Student: The target is a cytochrome c domain-containing protein from the FCB group, possibly just one domain of it: MRLGIIFAAALAMGAGCGDSEETERSAREEAVVRGKALYARYGCAVCHGPEGRGDGPVARSMKPPPRDFRDATAFENGRSLGAISETIRVGVMNKGVGMPGYPHIPEEERRAIGAYVASLVSRFDG

The starting minibinder is: SDEERERLEERIRQLRKMVDIMEKAVREMEREGASGDESRERLEIVQQMAAHFRAQLKEKEEALAQ

Structure prediction before any mutation:
């Protein structure tokens, strides 16, 4: 019986024994943080504002105004990461108005941006 | 087809409006002066957005002309 080797399974303290729920939560939180950085880097905040409220510096020049991501109705195509990613890729077009597409943003990065944007939706607990 | 042409024309109008908005923002930021790392970084982002939308606009205008 190799008790010393088994007790060295204190490797669990080193991260080899992470809780899968904790790992998934950490990965989601990391995606949101990364998505927020990409959101700023690709200029989404110029229109949508630094916190997605539709109040970016150029918002007053836009008609209709940029969407407020705290409002769930802003996600007409759904709130899944794939749906948001596709919306970012092709944009929103309604009679020559709306958000232009960003086909140059890689899908992984569009999904990370989607994770951040989806995290902004106000929850109604009432 | 007529539907494809109309969709392309709508995209062009959308891009022209966005380019105009971004280029006006660039001129406002340049007139205000980029004194600081954050101000300079923000200007570069808007310049990149303007350039990106101008490139898309050129591509769509060329497609319409064919």
């Amino acid at each position: 019986m190799r008790l010393g080797i088994i007790f060295a399974a204190a490797l669990a303290m080193g991260a080899g024994c992470g809780d899968s729920e904790e790992t998934e939560r950490s990965a989601r939180e990391e995606a949101v943080v990364r998505g927020k950085a990409l959101y700023a880097r690709y200029g989404c905040a110029v229109c949508h504002g630094p916190e997605g409220r539709g109040d970016g510096p150029v918002a007053r020049s836009m008609k209709p105004p940029p969407r407020d991501f705290r409002d769930a109705t802003a996600f007409e195509n759904g709130r899944s990461l794939g749906a948001i990613s596709e919306t970012i890729r092709v944009g929103v077009m309604n009679k020559g108005v709306g958000m232009p597409g960003y086909p140059h943003i890689p899908e992984e990065e569009r999904r990370a941006i989607g994770a951040y944007v989806a995290s902004l939706v106000s929850r109604f607990d009432g | 087809s007529d539907e494809e042409r109309e969709r392309l024309e709508e995209r062009i109008r959308q891009l022209r409006k966005m380019v105009d908005i971004m280029e006006k923002a660039v001129r406002e930021m340049e007139r205000e002066g980029a004194s600081g790392d954050e101000s300079r970084e923000r200007l570069e982002i808007v310049q990149q957005m303007a350039a990106h939308f101008r490139a898309q606009l050129k591509e769509k205008e060329e497609a319409l002309a064919q």

All structures and verdicts on binding here are computed, and none has been checked by experiment.

What happens with E10→R + Q14→H + L15→S + M49→Q? Binder E10 packs on target M93, L15 on target P100, and M49 on target G43 and V46. Binder Q14 hydrogen-bonds to the target backbone at V92, G98 and M99.

Tutor: Predicted binding is far weaker, with no reliable pose. Histidine may be unable to reproduce glutamine's backbone bonds, though any of these substitutions could contribute.

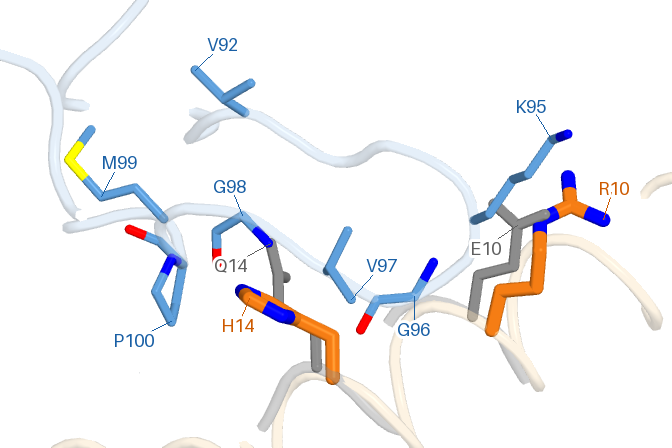
Q14→H + E10→R laid onto the parent's pose near target V92 and K95 to P100, with old side chains gray, new ones orange and target residues blue. Each close-up shows one of several predicted models, with close polar atoms joined by dashes; some don't hold up in repeat predictions, and the text doesn't count them.

Student: The starting design remains the parent, then. How about R13→A + A25→L, where the old residues only graze target G96 and V58, respectively?

Tutor: It ranks far worse and cannot be placed with confidence. Such faint original contacts don't explain the drop.

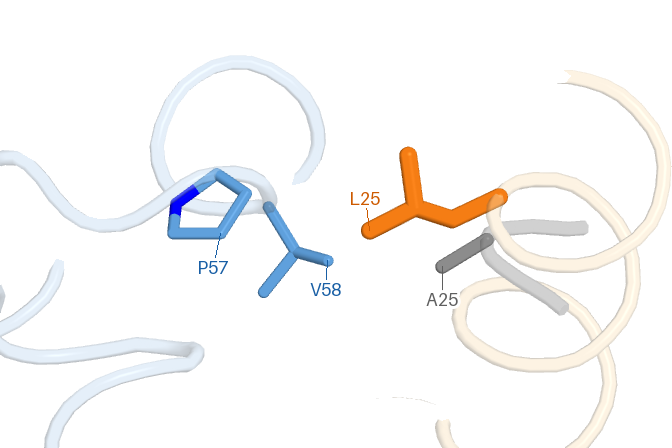
A25→L beside target P57 and V58.

Student: And E10→Q + K17→Y + I21→L + H52→N? Besides E10's contact, K17 brushes target G96 and V97, I21 rests on target V58 and S61, and H52 packs against and hydrogen-bonds to target H104.

Tutor: This comes out behind in the prediction, its pose uncertain. Asparagine may be too short to replace the histidine, but its effect isn't isolated.

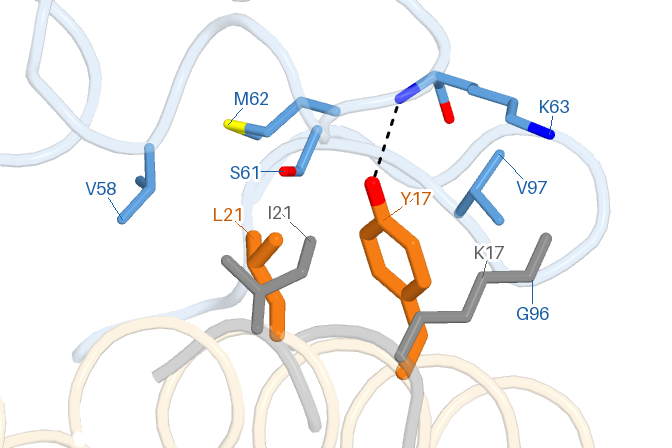
I21→L + K17→Y near target V58, S61, K63 and V97.

Student: What about E10→F + M49→I, changing the residues against target M93 and against target G43 and V46?

Tutor: It ranks worse, without a dependable pose. Branched isoleucine might fit less easily than flexible methionine, or the phenylalanine might be responsible.

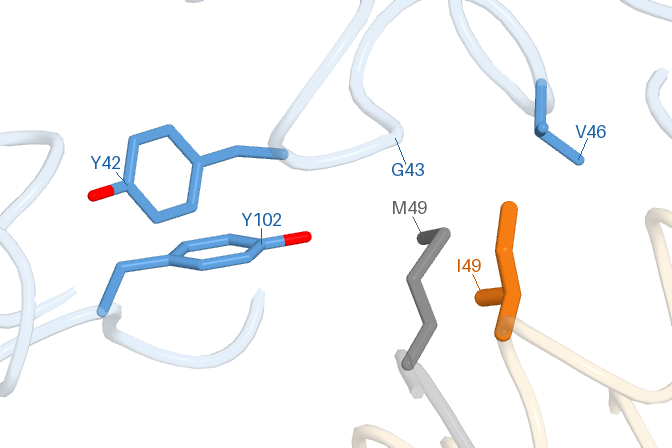
M49→I near target Y42, G43, V46 and Y102.

Student: Suppose we take just E10→Q + K17→Y, beside target M93, G96 and V97?

Tutor: The variant is expected to be a weaker binder, and its placement is unclear. So this pair hurts this parent even with binder I21 and H52 intact.

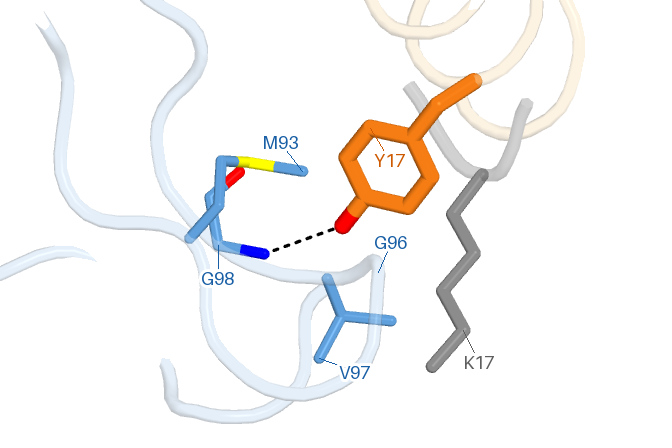
K17→Y near target M93, G96, V97 and G98.

Student: How does R7→V + I21→S fare? R7 hardly reaches target M93, while I21 lies against target V58 and S61.

Tutor: It falls far behind in the prediction, with no trustworthy pose. Small, polar serine probably gives up the hydrophobic cover that isoleucine provides for target V58, although valine may also matter.

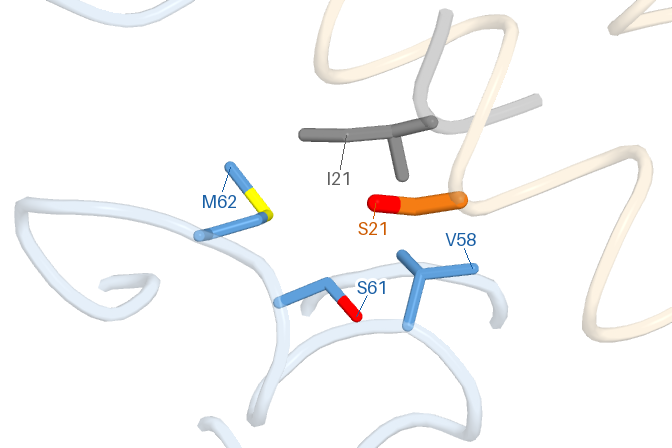
I21→S near target V58, S61 and M62.

Student: Next is Q14→E + K17→Q. Q14 bonds to the backbone of the target's V92 to M99 loop, which K17 skims.

Tutor: Predicted binding is much weaker, and no convincing pose emerges. Glutamate has glutamine's shape but lacks its amide hydrogens, so it plausibly fails to donate bonds to backbone carbonyls.

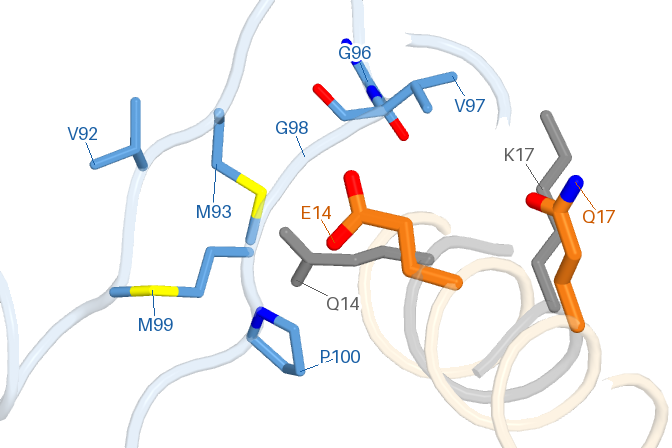
Q14→E + K17→Q along target V92, M93 and G96 to P100.

Student: What of M22→L + F53→W? M22 packs on target V46, and F53 on target P100 and Y102.

Tutor: That ranks far worse, leaving the pose unresolved. Both sites stay hydrophobic, so shape may be the problem, with tryptophan perhaps too bulky.

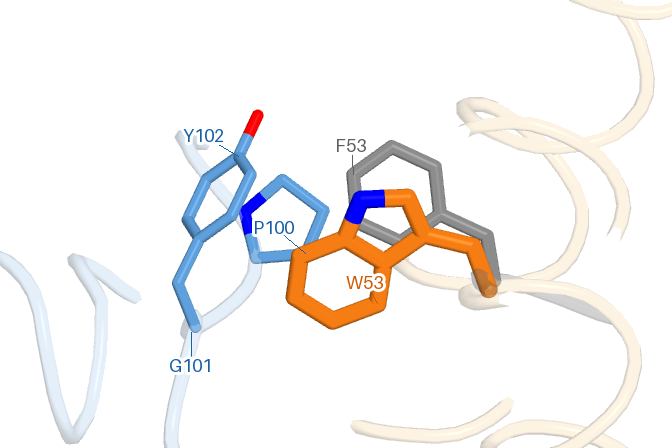
F53→W laid onto the parent's pose near target P100, G101 and Y102.

Student: And E10→Q + M18→H + R42→L + Q56→R? E10 meets target M93, M18 meets target P100, R42 has no steady partner, and Q56 bonds to the target's G101 backbone.

Tutor: Predicted binding is stronger, and this becomes the parent. Q10 packs on target M93, K95 and G96, H18 stays on target P100, and L42 grazes target V46 and P57. R56 keeps the backbone bond and reaches target P103. Binder K17 also gains a bond to the target's K63 backbone, while L15 loosens from target P100. Broader coverage of the loops may help, but no single substitution can take the credit.

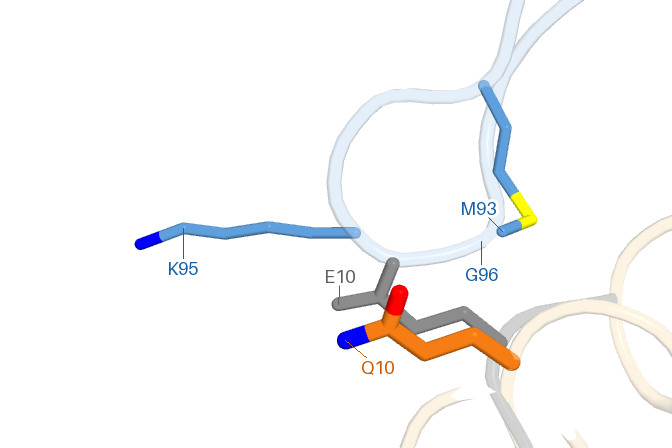
E10→Q beside target M93, K95 and G96.

Student: From there, what does R13→Q + L42→Y + M49→H + F53→E do? R13 and L42 touch only lightly, M49 sits on target G43 and V46, and F53 on target P100 and Y102.

Tutor: It is expected to be a far weaker binder, with no credible pose. Putting polar or charged groups against those hydrophobic surfaces is a likely cost.

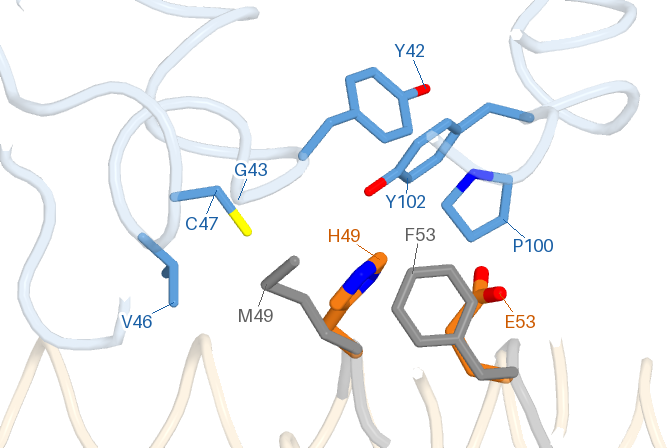
M49→H + F53→E laid onto the parent's pose near target G43, V46, P100 and Y102.

Student: How about R11→K + R13→L + M22→I + K24→R? R11 packs on target M93, R13 skims target K95 and G96, M22 contacts target V46, and K24 has no lasting contact.

Tutor: This ranks worse. K11 retains target M93, while L13 and R24 merely brush the target. Binder I21 gains target M62, but Q10 loses target K95 and I22 loses target V46, suggesting that methionine's reach matters.

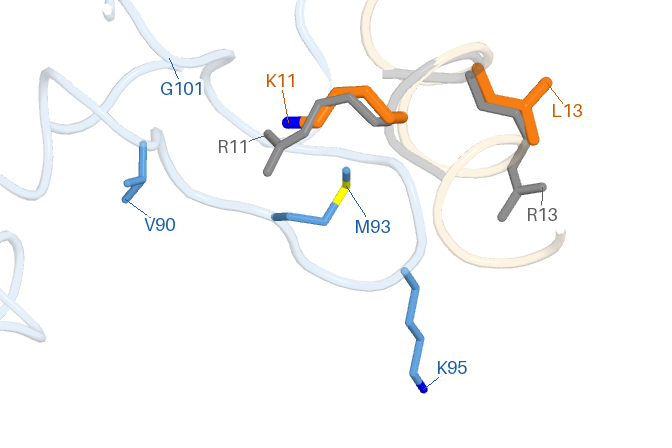
R11→K + R13→L near target V90, M93, K95 and G101.

Student: And R11→E + Q48→E, where R11 lies on target M93 and Q48 just reaches target R41?

Tutor: It comes out behind in the prediction. E11 scarcely meets target M93, E48 finds no steady partner, and binder Q10 loses target K95. Glutamate may be too short to cover the methionine as arginine does.

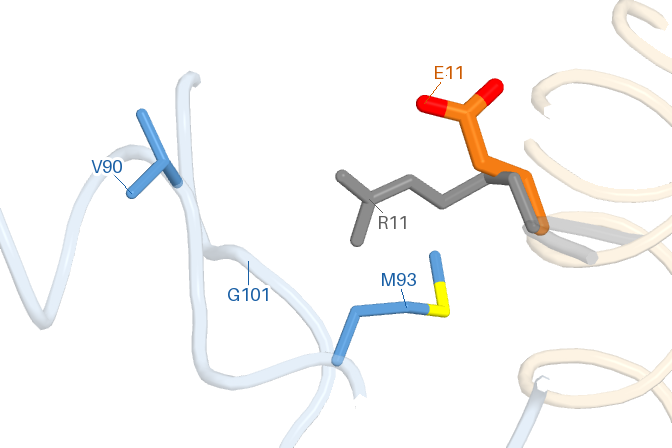
R11→E near target V90, M93 and G101.

Student: What about Q10→A + K17→L? Q10 packs on target M93, K95 and G96, and K17 bonds to the target's K63 backbone.

Tutor: Predicted binding is essentially unchanged, and the parent stays. A10 only brushes target M93 and G96, and L17 makes no steady contact. The lost contacts may be worth little, or these helix-friendly residues may compensate.

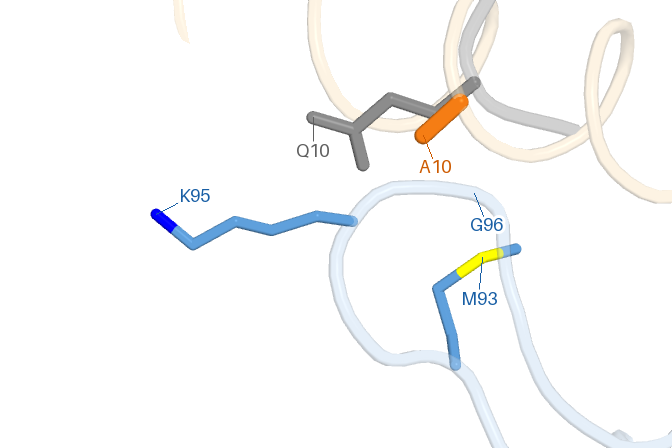
Q10→A near target M93, K95 and G96.

Student: Then R13→Y + L15→H + I21→Q + H52→Q? R13 and L15 graze the target, I21 rests on target V58 and S61, and H52 on target H104.

Tutor: It ranks far worse and has no reliable placement. As with serine, a polar residue at binder position 21 may suit target V58 poorly, though the other substitutions cloud that reading.

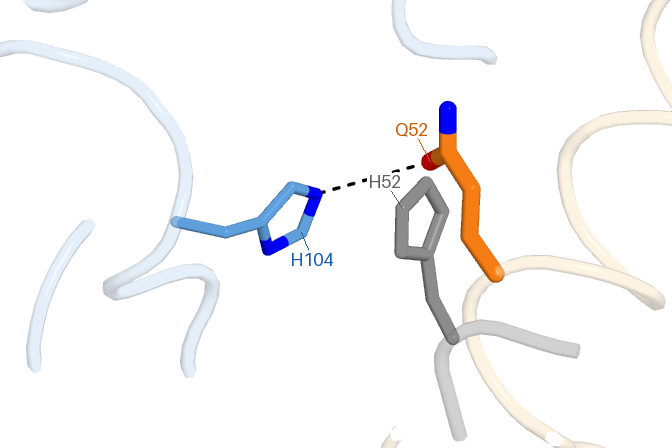
H52→Q beside target H104.

Student: What happens with K17→Y + A25→L? K17 bonds to the target's K63 backbone, and A25 is only just in touch with target V58.

Tutor: The pair comes out ahead in the prediction and is carried forward. Y17 bonds to that backbone too and packs on target V97, while L25 settles against target V58. Binder Q10 loses target K95 and G96, and Q14 loses target M93. The added hydrophobic packing may outweigh those losses. Both substitutions appeared in losing variants earlier, so context evidently matters.

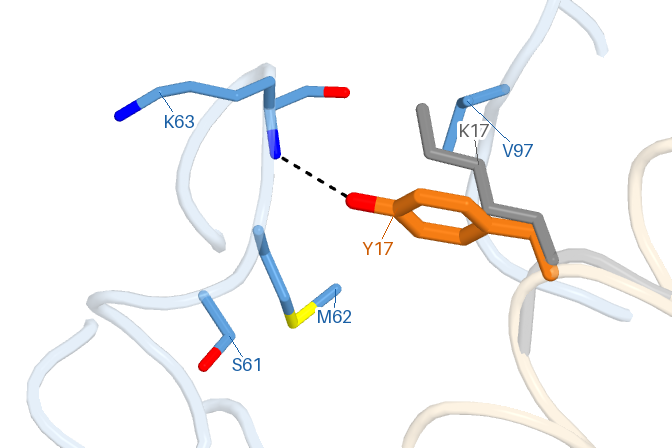
K17→Y among target S61, M62, K63 and V97.

Student: And R7→Y + Q48→R, when neither old residue has a steady contact in this parent?

Tutor: This is expected to be a stronger binder and becomes the parent. Y7 packs on target M93, and R48 bonds to the target's R41 backbone. Binder Q10 and Q14 recover their lost contacts, although Y17 leaves target V97. A new hold from each helix plausibly steadies the interface.

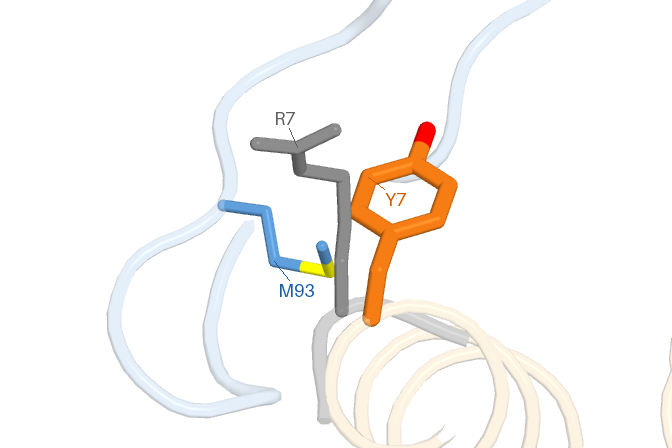
R7→Y beside target M93.

Student: How does Y7→W + R48→L + F53→S + R56→V fare? The old residues engage, in order, target M93, the R41 backbone, P100 with Y102, and P103.

Tutor: Predicted binding is far weaker. W7 still packs on target M93, but L48, S53 and V56 all lose contact. Binder Y17 gains a bond to the target's S61 backbone, and Q14 loses its packing on target G98. The shorter side chains probably cost the second helix much of its grip.

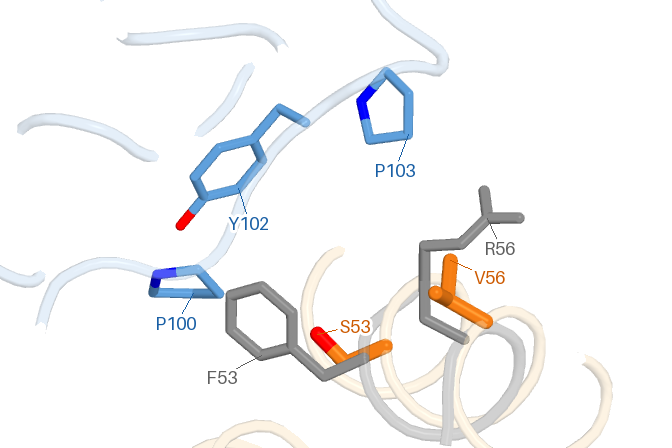
F53→S + R56→V near target P100, Y102 and P103.

Student: What about Q14→W + R48→P + H52→Q + F53→I? Q14 bonds to the target backbone at V92, G98 and M99, and R48 at R41. H52 bonds to target G101 and H104, and F53 packs on target P100 and Y102.

Tutor: It ranks far worse. W14 packs widely across the loop but keeps only the bond to target V92. Q52 touches target H104 without bonding, and P48 and I53 lose contact. Other contacts shift, with binder H18 bonding to the target's G98 backbone and Y7 leaving target M93. Extra packing apparently cannot offset these losses, and proline may also distort the helix.

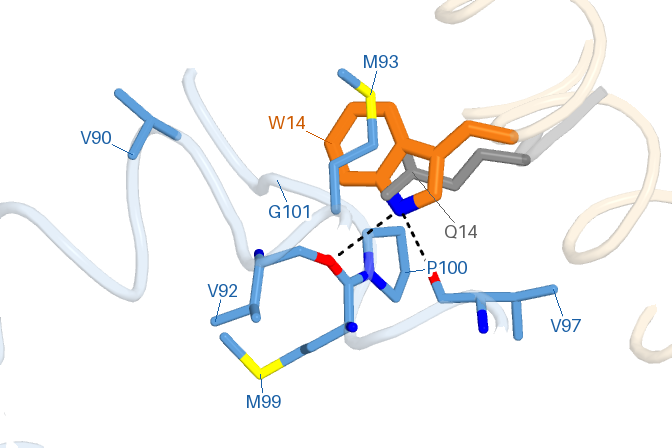
Q14→W among target V92, M93, V97, M99 and P100.

Student: Which design is best overall?

Tutor: The parent formed by R7→Y + Q48→R, which ranks far better than the start and has a confidently predicted interface: SDEEREYLEQRIRQLRYHVDIMEKLVREMEREGASGDESRELLEIVQRMAAHFRARLKEKEEALAQ

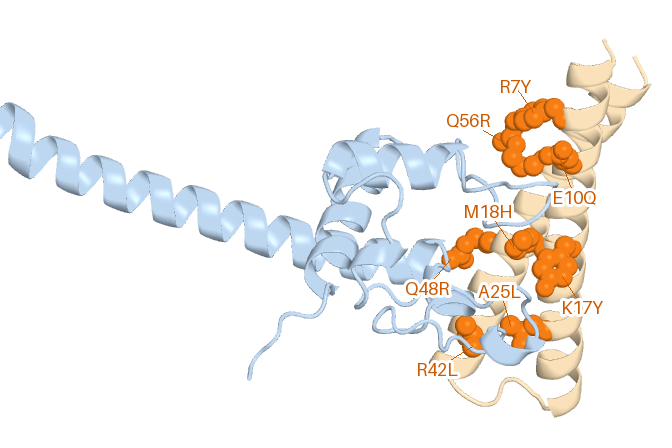
The final complex, with the target pale blue, the binder pale orange and side chains that differ from the start as orange spheres.

Student: So what does this target want from a binder?

Tutor: On the first helix, the predictions favor Q14's amide bonding to the target backbone at V92, G98 and M99, with Y7 and long R11 covering target M93. They favor hydrophobic I21 and L25 against target V58, and flexible M22 against target V46. Binder H18 lies on target P100, while positions 10 and 17 seem more forgiving, depending on context.

On the second helix, they favor M49 against target G43 and V46, F53 against target P100 and Y102, and H52 bonding to target G101 and H104. Long arginines at 48 and 56 reach the target's R41 backbone and P103.

Because substitutions always come in groups, these preferences are inferences. The predictions argue against replacing binder Q14 or F53, putting polar residues at 21 or 49, placing glutamate at 11, and shortening the side chains that reach the edges of the site.